The target is a metal-binding protein.

Target sequence: METSKYEGYINRAKRMGAKEVKLIPADSVVTAQWVRAKCQFGCGVYGKRLTCPPNSPTPEETQRMVNAYQHALLIHGDENTPVNRIVVRLEKRMFLDGYEKAFGMGGGPCFLCEECVEQCRYPDQARPSMEACGIDVYSTVRAHGLPIEVLKNENCKPNYYGLVLIE

Starting minibinder sequence: MKYAMLERLPLEVQEELLSQVANSNSSRTDSIPAIKHRGKIYHYLVEDDDPGNDVFIFDDLEEFGEYLRENFGLSDEEVEEVLERVR

Predicted structure:
Amino acid sequence: METSKYEGYINRAKRMGAKEVKLIPADSVVTAQWVRAKCQFGCGVYGKRLTCPPNSPTPEETQRMVNAYQHALLIHGDENTPVNRIVVRLEKRMFLDGYEKAFGMGGGPCFLCEECVEQCRYPDQARPSMEACGIDVYSTVRAHGLPIEVLKNENCKPNYYGLVLIE
Amino acid sequence: MKYAMLERLPLEVQEELLSQVANSNSSRTDSIPAIKHRGKIYHYLVEDDDPGNDVFIFDDLEEFGEYLRENFGLSDEEVEEVLERVR
Repeated sequence: METSKYEGYINRAKRMGAKEVKLIPADSVVTAQWVRAKCQFGCGVYGKRLTCPPNSPTPEETQRMVNAYQHALLIHGDENTPVNRIVVRLEKRMFLDGYEKAFGMGGGPCFLCEECVEQCRYPDQARPSMEACGIDVYSTVRAHGLPIEVLKNENCKPNYYGLVLIE
Repeated sequence: MKYAMLERLPLEVQEELLSQVANSNSSRTDSIPAIKHRGKIYHYLVEDDDPGNDVFIFDDLEEFGEYLRENFGLSDEEVEEVLERVR
């Protein structure tokens, strides 16, 4: 798979602090129901943000969405990389360049507002995370040789990921 | 490197960055808005038709210079041009 077609987007993500950007086949994205279950029974923000479950797509809905694509960019960042902003900027640029169904998924909950209101103030900038969409980020990124670990203490460096479905 | 939204920065930083965008030439290094303010470097990432509000903050010129080389892909000469402008 040639990366030259998407090189401009890769470079833009790097200018925003991405550590690595990989072009991946869309069908390499792994969805799983257990991801949704962990949000519902293990995450304190379930139902509290418009980008979080149950407001975000289910794993099954995400799988159907992903099936309509061939290519995606997987964005690797650290704690200083604004992954949520990167995917929004790439999605918008791709749309303006003619990729009308481009769609971004970030690395964590939306924090554009302190609290969500009933009708989102920033609907063009708010995007769900990969996990909120039921994507198994561990399996997905490991299939492409990218690092991810469970954070055990303050000395561990986090790895954050975002995904932009292109076409 | 740290990230901030332009509108959440001190007003004087916002005004200086926006002024730099308004006064820039079309050269590659002139299109990299950046200022020094109270010892830190603020770089306003302005790309495409979307004005955006993404600002990146660096602790010093050395960190900013490394970013320009690695993330922007500038040559050593181009990096020095930007760093001289920010001093």

All structures and outcomes here reflect how a prediction model sees the interface, and none is a lab measurement.

The first step is Y3H, which the model says strengthens the interface with the target. The binder's Tyr3, on strand 1, lies against the target's Pro82 and Arg85 and hydrogen bonds to the arginine. His3 touches both residues without that bond, and the binder's Asp54 now rests against Arg85 too. The smaller ring may let its neighbors settle more closely. This variant becomes the baseline, the design on which further edits are made.

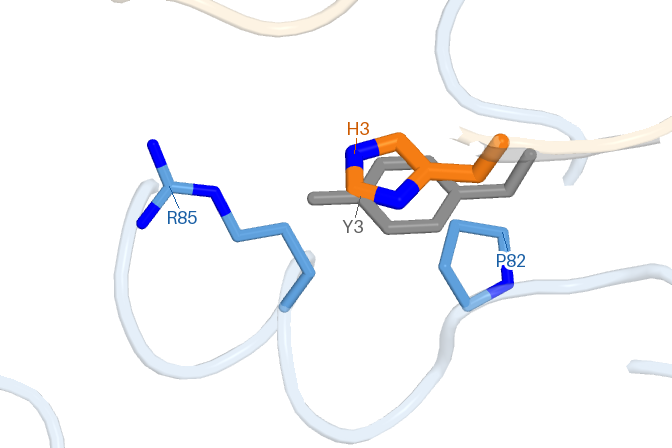
Y3H beside the target's Pro82 and Arg85, with the old side chain in gray, the new one in orange and target residues in blue. In every panel, a dashed line is a polar contact in that particular model; the discussion ignores those that don't recur across predictions.

With L18K, the predicted affinity for the target stays about where it was. Neither leucine nor lysine at this helix 1 position keeps in contact with the target. Elsewhere, the binder's Asn71 shifts from the target's Lys14 to Arg15, to little effect. The baseline is unchanged.

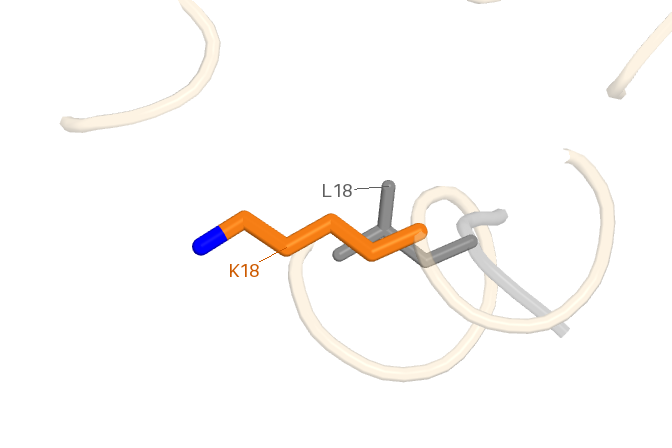
L18K, with no target residue near enough to draw.

For the M5D variant, the computed affinity declines sharply. Met5, on strand 1, lies along the target's Arg85. Asp5 forms a salt bridge with it instead, while the binder's Asp50 loses its bonds to the target's Arg89 and Asp54 leaves Met16. The position seems to need nonpolar bulk more than charge, perhaps because Asp54 already pairs with Arg85. The edit is dropped.

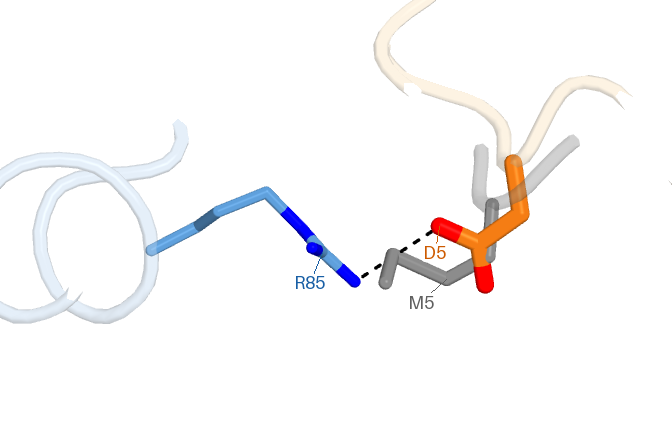
M5D next to the target's Arg85.

The next step combines M5F, N53G and Y67F, and the model says they strengthen the interface. Phe5 keeps methionine's contact with the target's Arg85, offering a flat ring that suits an arginine side chain. Gly53 gives up asparagine's slight contact with Arg85, but the neighboring Gly52 gains a backbone hydrogen bond to it, possibly because the loop is freer to bend. On helix 2, Phe67 loses tyrosine's hydrogen bond to the backbone of the target's Arg15 and only grazes Arg15 and Gly17. No one edit can be credited, and all three enter the baseline.

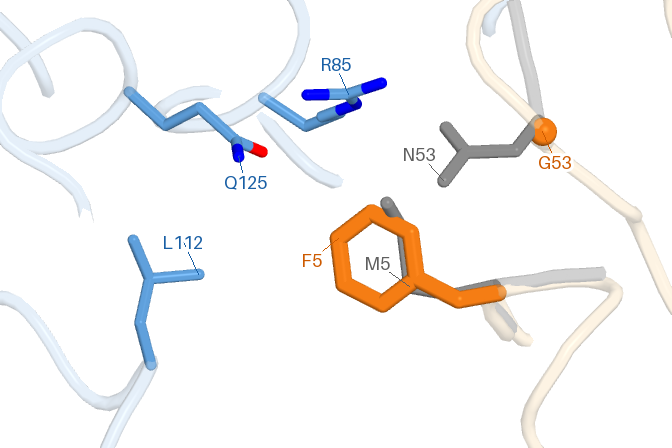
M5F and N53G with the target's Arg85, Leu112 and Gln125.

With S19L, the modelled affinity is essentially unchanged. Neither side chain at this helix 1 position engages the target, so the added nonpolar surface has no partner there. Ser19 stays.

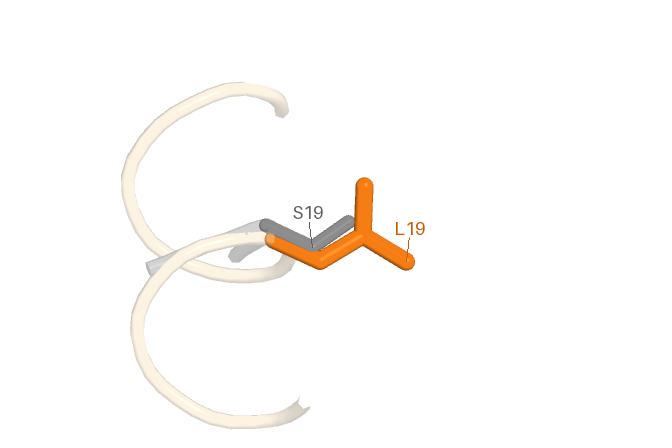
S19L, with no target residue in drawing range.

For the G52D variant, the predicted affinity declines. Asp52 loses the backbone hydrogen bond from Gly52 to the target's Arg85 and only brushes Arg85 and Gln125. Other loop contacts rearrange: the binder's Asp49 and Asp50 gain salt bridges, while Asp48 loses its bridges to the target's Arg12 and Arg93. The loop may depend on a backbone shape that glycine adopts more easily. Gly52 is retained.

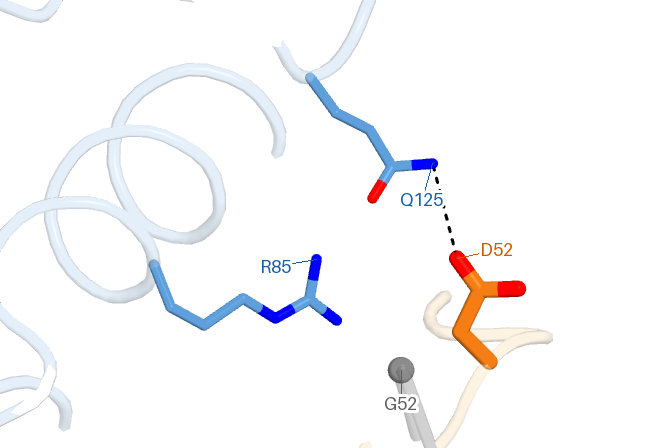
G52D with the target's Arg85 and Gln125, the old binder laid onto the new pose.

The model says L9V, E15A and E66D together leave the interface intact. These binder positions, in a loop, helix 1 and helix 2 respectively, have no lasting contact with the target before or after. The binder's Leu45 regains a contact with the target's Arg15, without clear benefit. None of the edits is kept.

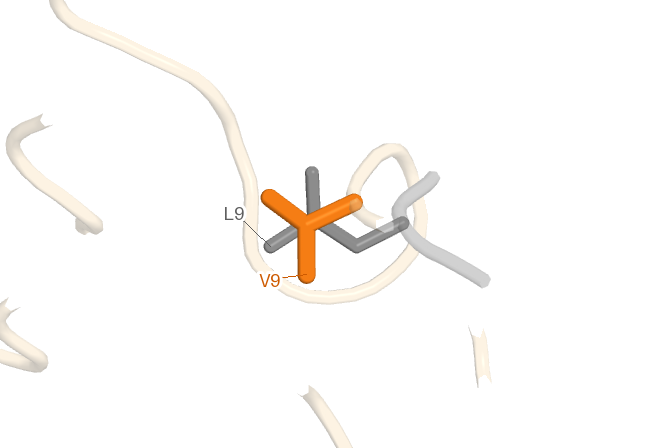
L9V, with no target residue close by.

With E66D alone, the computed affinity again stays level. The shorter acid, like the longer one, does not engage the target. A salt bridge appears between the binder's Asp49 and the target's Arg93, but the baseline stands.

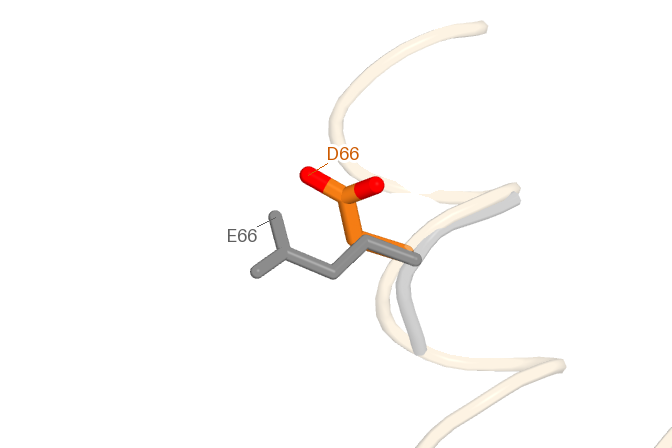
E66D, with no target residue near enough to show.

For the variant with D50E, N71D and F72L, the predicted affinity declines steeply. The model cannot place this binder with confidence, so only the old contacts offer clues. Asp50, in the loop, forms salt bridges with the target's Arg89 and Lys92, which a longer glutamate might misalign. On helix 2, Asn71 hydrogen bonds to the backbone of the target's Lys14 and Ala18, and aspartate lacks its amide donor. Phe72 rests against the target's Arg15. This step cannot separate the three effects, and all are discarded.

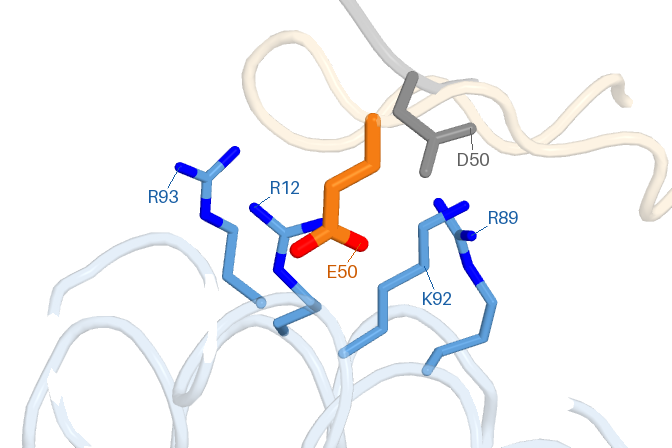
D50E near the target's Arg12, Arg89, Lys92 and Arg93, the variant laid onto the earlier pose.

Next come L18K, P33F and E47W, which the model says strengthen the interface. Positions 18 and 33, on helix 1 and strand 2, stay clear of the target. In the loop, Glu47 forms salt bridges with the target's Arg12 and Arg15, whereas Trp47 spreads across Arg12, Met16, Arg89 and Arg93. A broad ring can cover both methionine and the long arginine side chains, which may outweigh the lost charge pairs. E47W is the likeliest contributor, though it is not tested alone. All three edits join the baseline.

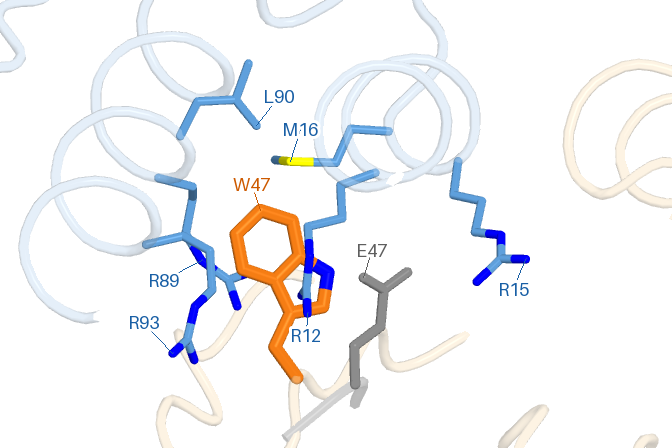
E47W among the target's Arg12, Arg15, Met16, Arg89, Leu90 and Arg93.

With R8P, L45E and D49E, the modelled affinity falls a long way, and no reliable binding position emerges. In the baseline, Arg8 has no lasting target contact, Leu45 on strand 3 lies against the target's Arg15 and Met16, and Asp49 pairs with Arg93. Putting a charge against Met16 is a plausible cause, although proline or the longer acid could also disturb their loops. The baseline is kept.

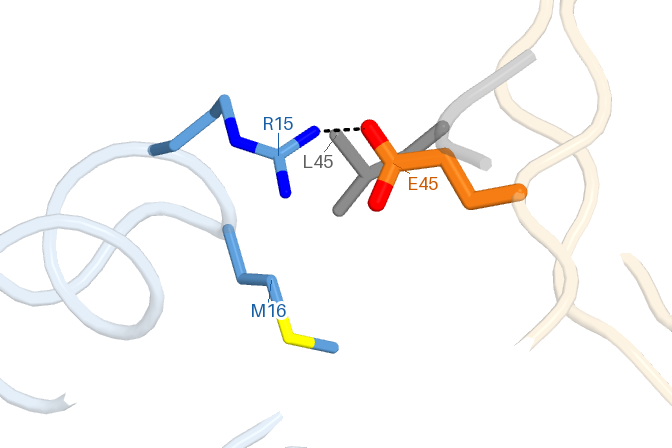
L45E beside the target's Arg15 and Met16.

For the variant with W47Y, D49Y and F56Y, the predicted affinity declines heavily, and the model is unsure where the binder sits. Tyr47 offers less ring surface than tryptophan, and Tyr49 cannot form aspartate's salt bridge to the target's Arg93. On strand 4, Tyr56 adds a hydroxyl where phenylalanine meets the target's nonpolar Met16 and Pro82. Any of these could matter, and none is carried forward.

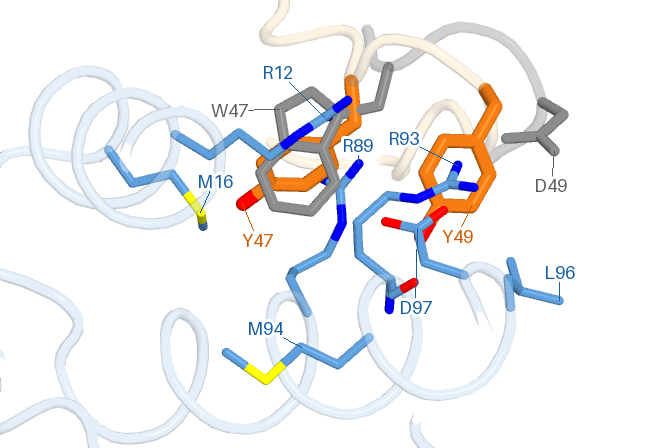
W47Y and D49Y with the target's Arg12, Met16, Arg89, Arg93, Met94, Leu96 and Asp97, the variant laid onto the earlier pose.

The model says L45M leaves the interface intact. Met45 covers the target's Arg15 and Met16 as leucine does and adds a backbone hydrogen bond to Arg89, with no clear gain. Either nonpolar side chain appears to serve, and Leu45 stays.

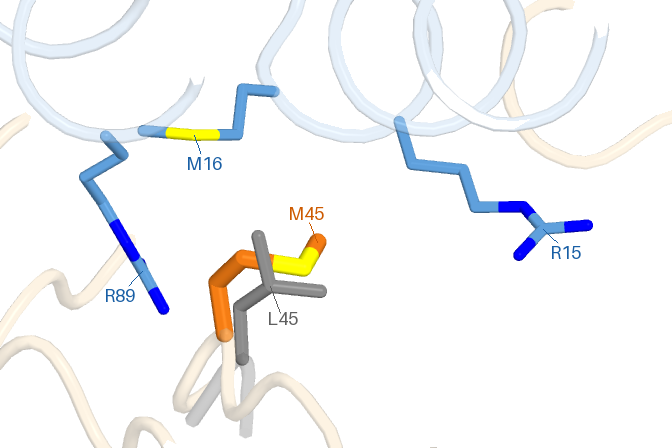
L45M with the target's Arg15, Met16 and Arg89.

With W47D, F72T and L74M, the computed affinity falls. Asp47 forms salt bridges with the target's Arg89 and Arg93 but gives up tryptophan's contacts with Arg12 and Met16. The binder's Asp50 meanwhile loses its bridges to Arg89 and Lys92. Thr72 still touches the target's Arg15, and loop position 74 stays out of contact. The result fits a preference for a large ring over an acid at position 47, without isolating it. The edits are dropped.

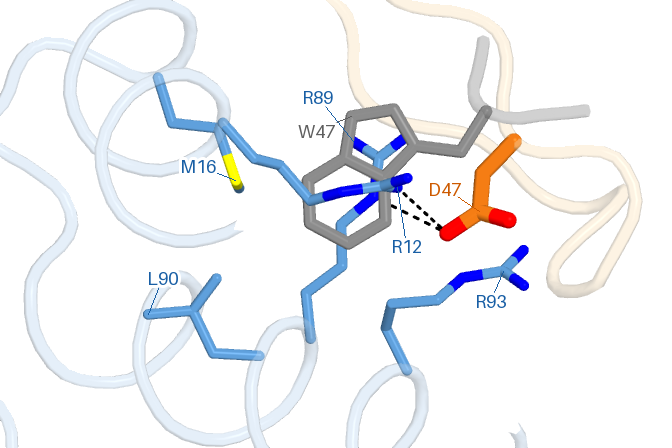
W47D among the target's Arg12, Met16, Arg89, Leu90 and Arg93.

For the variant with F56K, F67D and F72N, the predicted affinity declines drastically, and the model finds no convincing placement. Lys56 brings a positive charge to the target's Met16 and Pro82, on a face already rich in arginine. Asp67 and Asn72 replace rings near the target's Arg15. Losing three phenylalanines might also loosen the binder's own core. The baseline remains.

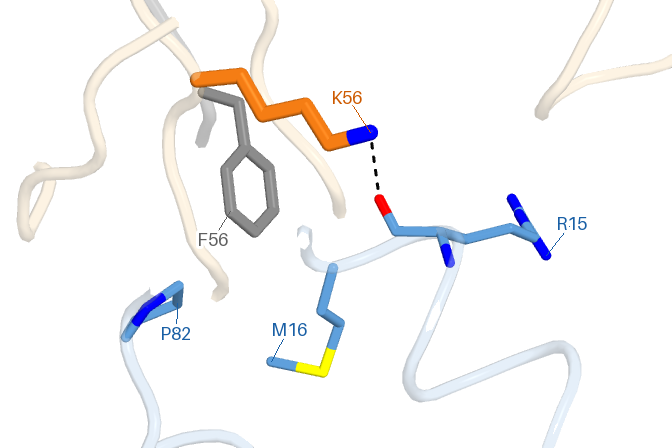
F56K near the target's Arg15, Met16 and Pro82.

The model says R8K leaves the interface intact. In the starting design, Arg8 hydrogen bonds to the backbone of the target's Leu112, but the baseline no longer holds that contact and lysine makes none. Arg8 is retained.

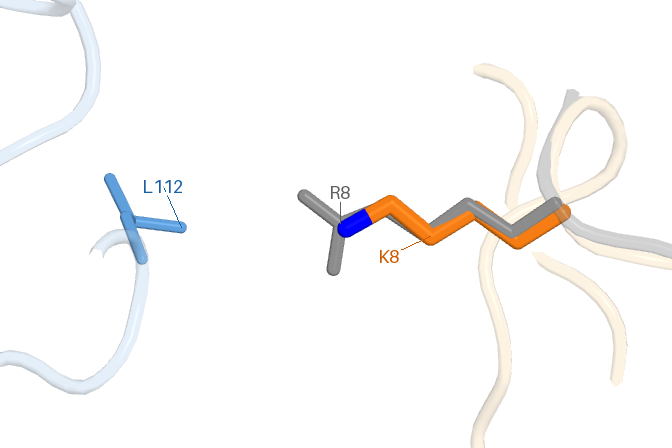
R8K near the target's Leu112.

With F72L, the modelled affinity stays about the same. Leu72 touches the target's Arg15 as phenylalanine does, although the binder's Leu45 loses its own contact there. A ring seems unnecessary, which suggests that the earlier loss with D50E, N71D and F72L owes more to the first two edits. Phe72 stays.

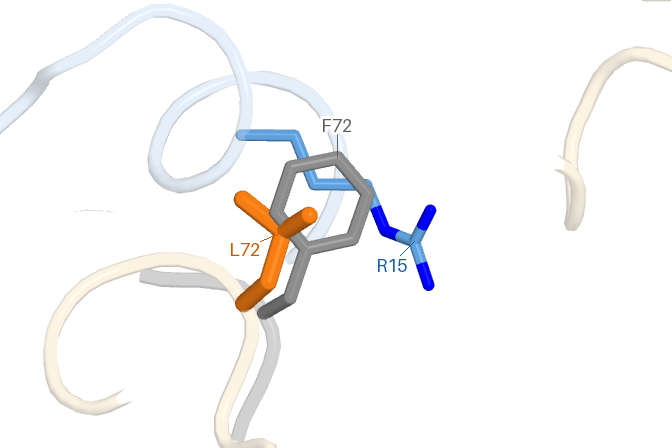
F72L beside the target's Arg15.

The best design overall carries Y3H, M5F, L18K, P33F, E47W, N53G and Y67F. It is predicted to bind far better than the starting design, and the model is confident in its interface.

Final sequence: MKHAFLERLPLEVQEELKSQVANSNSSRTDSIFAIKHRGKIYHYLVWDDDPGGDVFIFDDLEEFGEFLRENFGLSDEEVEEVLERVR

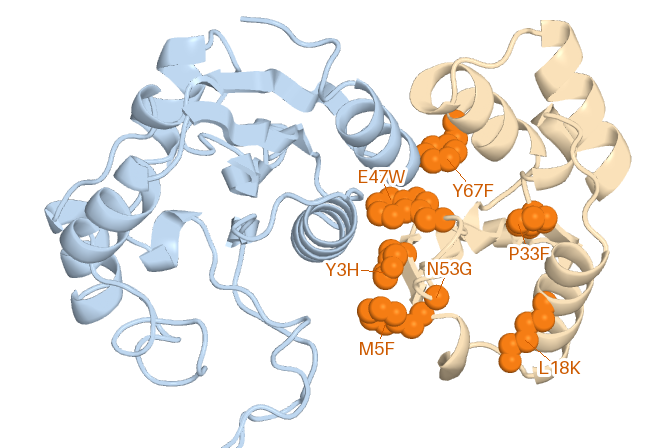
The final complex, with the target in pale blue, the binder in pale orange and side chains that differ from the start as orange spheres.

On this arginine-rich target, the predictions favor nonpolar cover combined with a few well-placed acids. The binder's Trp47 spans the target's Arg12, Met16, Arg89 and Arg93, and its Phe56 covers Met16 and Pro82. Binder position 45 takes leucine or methionine against Arg15 and Met16, and position 72 takes phenylalanine or leucine against Arg15. Position 5 suits a bulky nonpolar residue along Arg85, and position 3 does better with histidine than tyrosine beside Pro82.

The favored polar contacts run from the binder's Asp49 to the target's Arg93, from Asp50 to Arg89 and Lys92, and from Asp54 to Arg85 and Arg89. Asn71 bonds to the target's backbone at Lys14 and Ala18, and Gly52 uses its own backbone to hold Arg85.

The predictions argue against adding an acid simply because an arginine is near, most directly at binder positions 5 and 52. Variants with charges at 45, 47 or 56, or with changes to Asp49, Asp50 or Asn71, also fare worse, though only combined edits test these. The substitutions tried alone away from the interface make little predicted difference.